The target is a diguanylate cyclase from Rhodospirillales, or possibly one domain of it. Its binding site lies mostly along helices, with some loop residues, and mixes nonpolar side chains with polar and charged ones.

Target sequence: MKPEEVFASLTAFQQGLAGHFDWLHRWYQAVLNRQDGVKFPDPAACACPFDQWHKNAGGTPFADFPDFAQLAAEHDEVHDKAAQLSGRAQAGLTVTTSDYETLMMSVLSFGATAQSLEREVWKALATVDPLTGLSNRQSMRTHLMGERDRAIRQKLPLSLALADIDHFKKINDGFGHSQGDKVLRAVAAVLKATVRPYDVVYRYGGEEFLLCLPGTNAENGALVLERIRAAIAALELTDDRGTPIPVTATFGIAEINADLSVDDAIELADRALYDGKLGGRNKVVITA

We start from a 63-residue helical minibinder: SKEKEKRLEEMLEEVEENVDEVAEYYGFSDEVTEAIKELMKELTVKTYEKLFDMVLEVQKLKN

The predicted pose of the binder on its target:
């Protein structure tokens, strides 16, 4: 799913929630003013914008989590309880403080489940890139800090590399975003297939990747990156008409040691990458 | 009221952090990123402000 589609899904979710809480607010005001002829809003759950959102959300990331079904059940419970209290108020019976507290506990449970569900969707975005299946940038820093600490403790080398697809904007402009997505998936597949099981590849940006190479110094890391570079350059991608889409990438690599933070090492790798771009692209550059 | 404002502020900071991370990851411009932030923050306030108001109203009934 593309990022703009995920944001649209998050927007629709929030609009459904806003409609539900707007309904509750109007309901609560009507209960407070019931003797002035104020009408209660329709208590039926199916009349609520949240129910409409939930029925249409099956193809979104929200549907992948258990809280999705739980949220709908809690939504229905809130409406059922509100309808019971509305019926009592309409019959002239007292709605007690205990009745309001009981309803509010259900409302707070719904709100907590909604926040939990949204947090899981954001976490999924921050952990895995939906286009490439690579780890994304959100969890990267914590993992890299752990790998640095391990490497120092065990006195083993650790290298970080940045990769950037050469002229990716031209690929999108010339072949369209659908073909750009094919290029990203193909490059990600080469990266995953070439690294070792304990190496990690992150989608660092739109066309950028970061590689974590434990137990690997910069010189040996550059050999791995050169195999990747050659494999990317050898990709035989075409558009829907069979027109070749030539793809290359540029790499910068830095070794982490006890004197460098993760951020410092990334900065060094980024400078090496920049030098590679200035030097003609389609190459691997080691920092000094 | 102060608790409500604090909770909303914390939620809005989380929204900004989430949008920033996704925008940086996918290469959105600063203009697009800020527009998304403004939209998501506005929706978050609209969504949860009424919930917090109702909780406070119920608490007043006990007093």
């Amino acid at each position: 799913m593309k990022p703009e589609e995920v944001f649209a899904s998050l927007t629709a979710f929030q609009q459904g929630l806003a409609g539900h809480f707007d309904w509750l607010h109007r309901w609560y005001q009507a209960v407070l003013n019931r003797q002035d002829g104020v009408k209660f809003p329709d208590p039926a759950a199916c009349a609520c914008p949240f129910d409409q959102w939930h029925k249409n959300a099956g193809g979104t990331p929200f549907a992948d989590f258990p809280d999705f079904a739980q949220l709908a059940a809690e939504h229905d419970e809130v409406h059922d309880k509100a309808a019971q209290l509305s019926g009592r108020a309409q019959a002239g019976l007292t709605v007690t403080t205990s009745d309001y507290e009981t309803l509010m506990m259900s409302v707070l449970s719904f709100g907590a489940t909604a926040q939990s569900l949204e947090r899981e969707v954001w976490k999924a975005l921050a952990t895995v890139d939906p286009l490439t299946g690579l780890s994304n940038r959100q969890s990267m820093r914590t993992h890299l800090m752990g790998e640095r600490d391990r490497a120092i403790r065990q006195k083993l080398p650790l290298s970080l590399a940045l990769a950037d697809i050469d002229h990716f904007k031209k690929i999108n402009d010339g072949f369209g975003h659908s073909q750009g997505d094919k290029v990203l998936r193909a490059v990600a597949a080469v990266l995953k297939a070439t690294v070792r099981p304990y190496d990690v590849v992150y989608r660092y940006g739109g066309e950028e990747f970061l590689l974590c190479l434990p137990g690997t110094n910069a010189e040996n890391g550059a050999l791995v990156l050169e195999r990747i570079r050659a494999a990317i350059a050898a990709l035989e991608l075409t558009d829907d008409r069979g027109t070749p889409i030539p793809v290359t990438a540029t790499f910068g690599i830095a070794e982490i040691n006890a004197d460098l933070s993760v951020d410092d090492a990334i900065e060094l790798a980024d400078r090496a990458l920049y030098d590679g771009k200035l030097g003609g692209r389609n190459k691997v550059v080691i920092t000094a | 009221s102060k608790e409500k404002e604090k909770r909303l502020e914390e939620m809005l900071e989380e929204v900004e952090e989430n949008v920033d991370e996704v925008a940086e990851y996918y290469g959105f411009s600063d203009e697009v990123t800020e527009a998304i932030k403004e939209l998501m923050k506005e929706l978050t306030v609209k969504t949860y402000e009424k919930l917090f108001d109702m909780v406070l109203e119920v608490q007043k009934l006990k007093n």

Every structure here is computed, and every outcome reflects a prediction about the interface rather than a measurement. Each trial makes a substitution in the best design so far, called the reference, and is compared with it.

Problem. Binder T47, in helix 2, hydrogen-bonds to the side chain and backbone of target Q14 and touches L17, A18 and F21. What would you expect from T47→I?

Solution. Expect weaker binding. The variant cannot be placed on the target with confidence. Isoleucine lacks threonine's hydroxyl, so it probably forfeits the bonds to Q14.

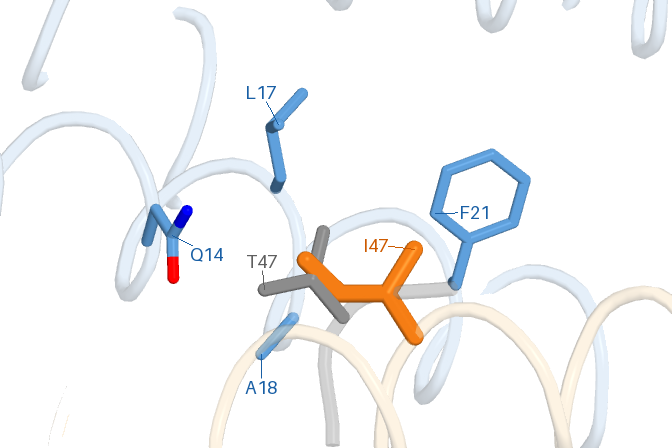
T47→I beside target Q14, L17, A18 and F21, with the old side chain gray, the new one orange and target residues blue. In every panel, a dashed line is a polar contact in that particular model; the discussion ignores those that don't recur across predictions.

Problem. Binder F28, in the loop between the helices, rests against target P3 and F7. If our budget covers only improvements, does F28→Y qualify?

Solution. It qualifies: predicted binding goes up, and this becomes the reference. Tyrosine keeps the same partners, while binder M40 and K46 lose touch with target L10 and A18. These contacts do not explain the gain.

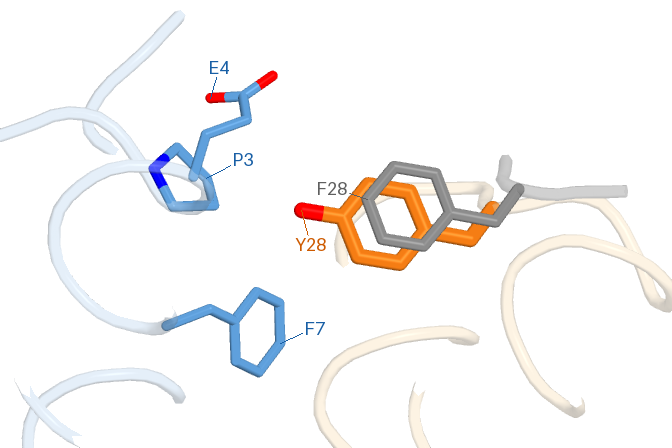
F28→Y with target P3, E4 and F7.

Problem. Binder N18, in helix 1, lies against target W122. Plainly, does N18→L help or harm?

Solution. It harms predicted binding. Leucine still touches W122, and binder M40 now does too, so the contacts offer no clear reason. Perhaps this position prefers a polar side chain.

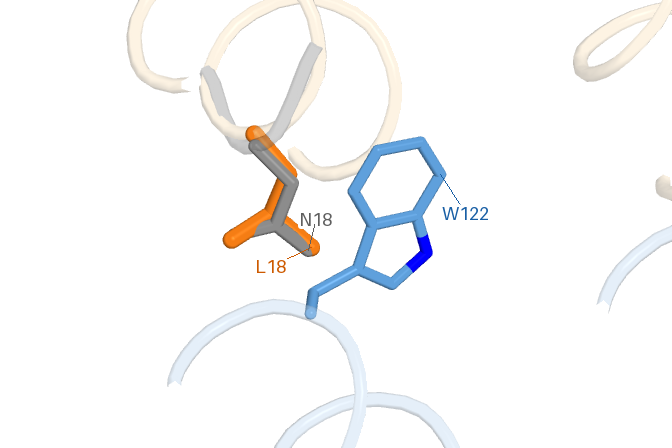
N18→L beside target W122.

Problem. Binder Q59, in helix 2, has no consistent contact with the target. What should we expect from Q59→E?

Solution. Expect stronger binding; this is the new reference. E59 finds no partner either. Elsewhere, binder E21 gains a backbone hydrogen bond to target Q138, binder I36 and M40 meet target P3 and L10, and binder Y26 leaves target P130. The benefit may be indirect.

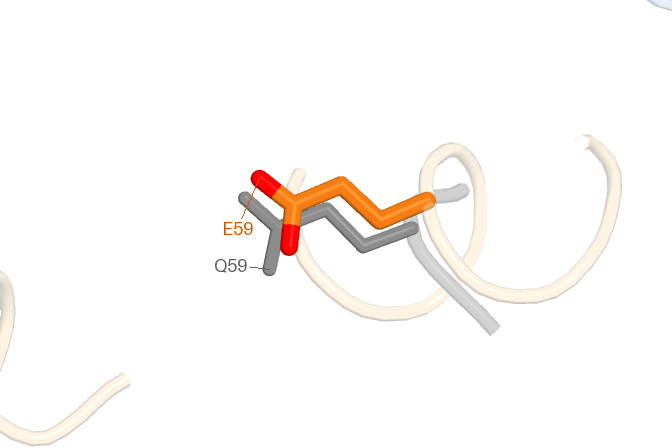
Q59→E, with no target residue near enough to draw.

Problem. Binder V22, in helix 1, nestles among target F7, W122 and L125. Does V22→A earn a place in our budget?

Solution. It doesn't; predicted binding falls sharply. No reliable arrangement of the complex emerges. Alanine is probably too small to fill this hydrophobic space.

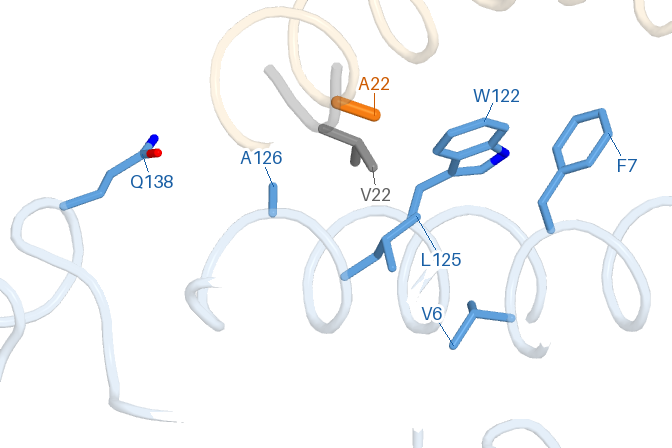
V22→A among target residues including F7, W122 and L125.

Problem. Take the same binder valine, against target F7, W122 and L125. Does V22→K help or harm?

Solution. It harms predicted binding greatly, and the binder's placement is again uncertain. Lysine likely brings too much length and a charge that is costly to bury. Together with alanine, it suggests that both fit and nonpolar character matter here.

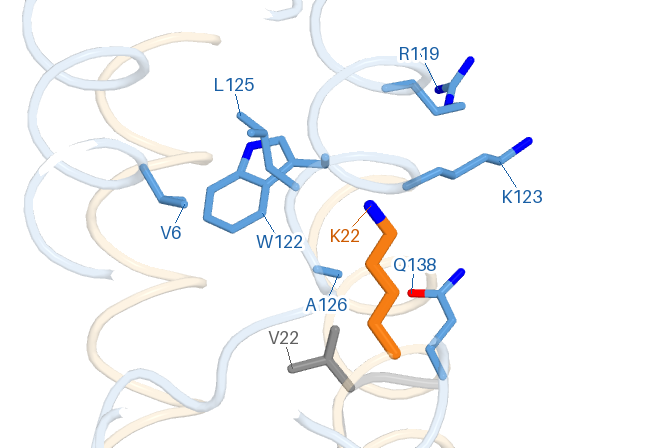
V22→K near target V6, W122 and L125.

Problem. Binder Y26, in helix 1, touches target M1 and V6 in the reference. What would you expect from Y26→E?

Solution. Expect much weaker binding. Glutamate hydrogen-bonds to the backbone of M1 but gives up the ring's packing, and binder E21 and I36 lose their links to target Q138 and P3. The new bond apparently cannot replace a broad nonpolar surface.

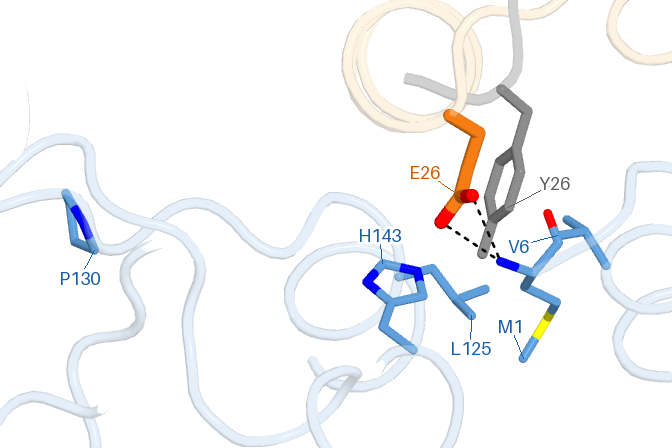
Y26→E with target M1, V6, L125 and P130.

Problem. Binder T47 still bonds to target Q14 and touches L17, A18 and F21. Is T47→I worth paying for in the present reference?

Solution. It isn't; predicted binding drops steeply. Once more there is no trustworthy placement. A loss in both backgrounds suggests that the cause is local, perhaps the missing hydroxyl or the added bulk.

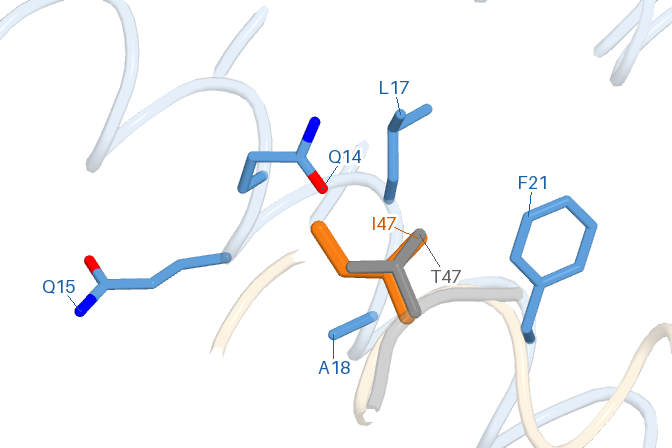
T47→I laid onto the earlier design's pose, beside target Q14, L17, A18 and F21.

Problem. Binder E14, in helix 1, forms a salt bridge with target R119. Is E14→K a help or a harm?

Solution. A harm, in the prediction. The bridge disappears and lysine finds no lasting partner, presumably because it shares arginine's positive charge.

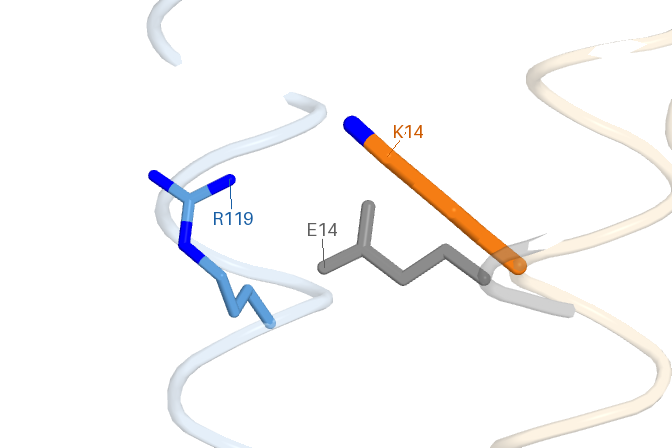
E14→K beside target R119.

Problem. Binder K62, near the end of helix 2, lies against target E101 and forms a salt bridge with it. What do you expect of K62→D?

Solution. Expect far weaker binding. Aspartate puts a negative charge close to E101, likely turning attraction into repulsion. Distant contacts shift too, with binder Y26 and I36 leaving target V6 and P3.

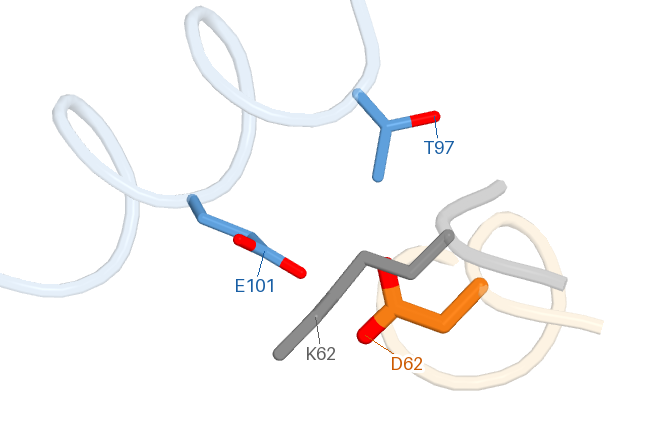
K62→D with target T97 and E101.

Problem. Binder Y28, in the loop, now hydrogen-bonds to the backbone of target M1 and K2 and touches K2 and P3. Does Y28→F qualify for our budget?

Solution. It doesn't; computed binding goes far down. Phenylalanine contacts target P3 and F7 without those bonds, and binder Y26 shifts from target M1 and V6 to P3. The hydroxyl seems to anchor the start of the target chain, which may also account for tyrosine's earlier gain.

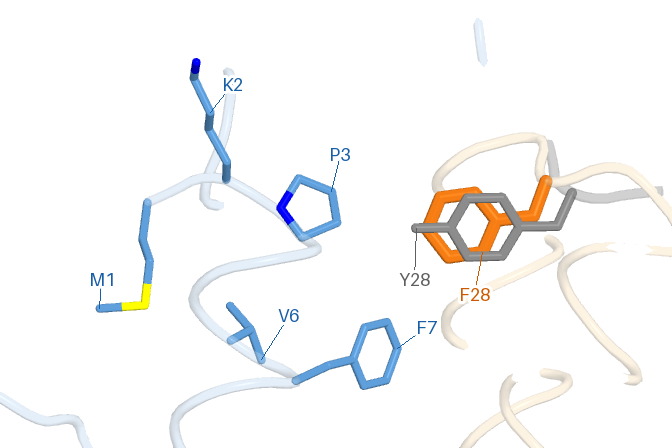
Y28→F with target M1, K2, P3 and F7.

Problem. Binder Y48, in helix 2, leans on target F21 and Q115. Does Y48→W help or harm?

Solution. It helps predicted binding and becomes the reference. Tryptophan keeps those partners and also reaches target L17, G111 and A114. Its larger ring probably covers the surface left open by the small glycine and alanine, outweighing losses elsewhere, such as binder M40's contact with target L10.

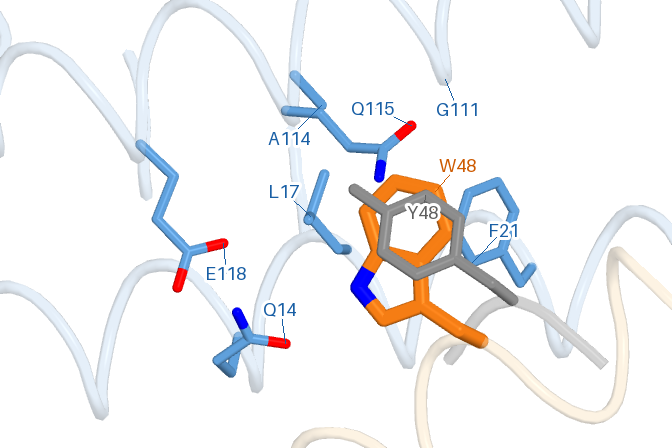
Y48→W among target L17, F21, G111, A114 and Q115.

Problem. Binder T47 retains its bonds to target Q14 and its contacts with L17, A18 and F21. What would you expect from T47→A?

Solution. Expect much weaker binding. Alanine touches L17 and A18 but loses Q14 and F21, and binder Y28 loses its bond to target M1. Since smaller and larger nonpolar replacements both fare worse, the hydroxyl is the likely common factor.

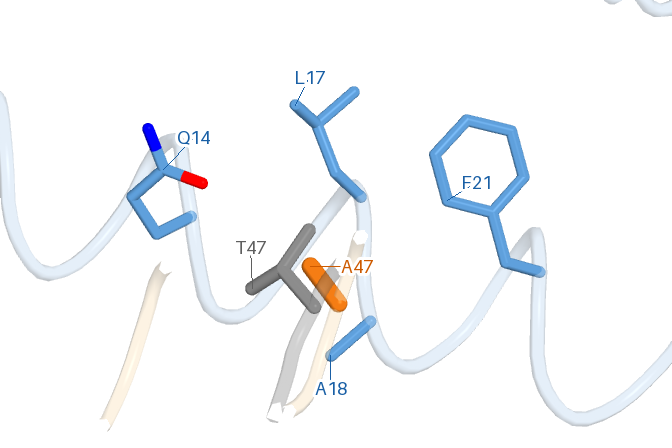
T47→A beside target Q14, L17, A18 and F21.

Problem. Binder M11, in helix 1, rests on target Q115. Should our budget go to M11→R?

Solution. No; predicted binding falls a long way. Arginine keeps Q115 and forms a salt bridge with target E118, but also sits close to target R119. Repulsion there may outweigh the new attraction.

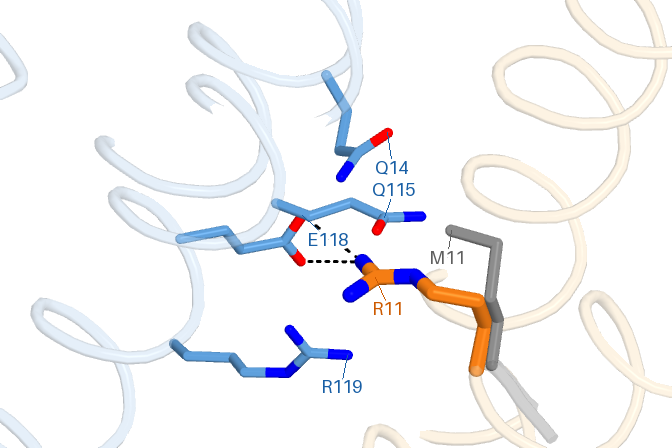
M11→R with target Q115, E118 and R119.

Problem. Binder E9, in helix 1, makes no sustained contact with the target. Does E9→K help or harm?

Solution. Neither, really: predicted binding is about the same, and the reference stays. Lysine also has no partner, which probably explains the tolerance. Elsewhere, binder L61 meets target L32 while binder V55 leaves target L108.

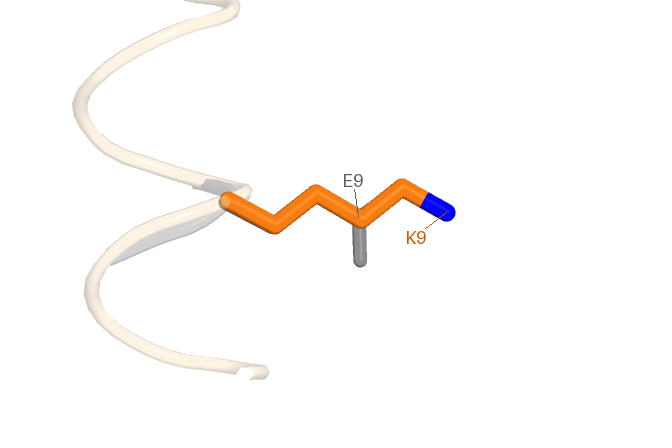
E9→K, with no target residue close enough to show.

The best design overall carries F28→Y + Q59→E + Y48→W. Its interface is modelled with confidence, and it is predicted to bind far better than the start.

Final sequence: SKEKEKRLEEMLEEVEENVDEVAEYYGYSDEVTEAIKELMKELTVKTWEKLFDMVLEVEKLKN

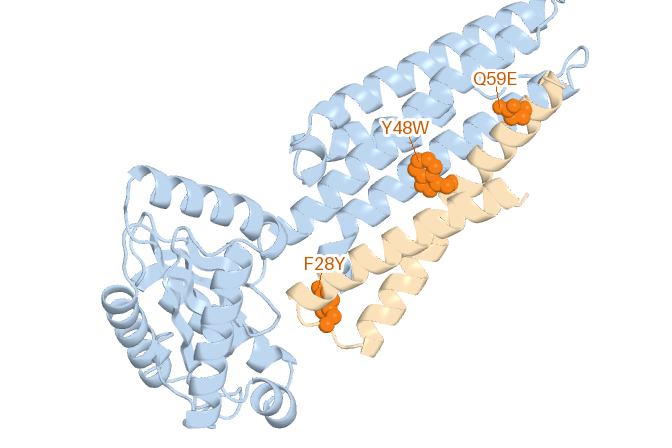
The whole final complex, with the target pale blue, the binder pale orange and the substituted side chains as orange spheres.

So what does this target want from a binder? Along helix 1 and the loop, the predictions favor a compact hydrophobic V22 against target F7, W122 and L125, an aromatic Y26 near target V6, and a Y28 whose hydroxyl can reach the backbone of target M1. On helix 2, they favor T47 for hydrogen bonding to target Q14, next to a broad W48 ring across target L17, F21, G111 and A114.

They also favor opposite charges at well-separated points, binder E14 with target R119 and binder K62 with target E101. Binder E59 is preferred to glutamine, though it has no direct partner.

By the same predictions, avoid reversing those paired charges, removing the hydroxyl at binder position 28 or 47, shrinking or charging position 22, or trading the ring at 26 for an acid. Keep binder N18 over leucine and M11 over arginine, and check the neighboring charges before counting on a new salt bridge.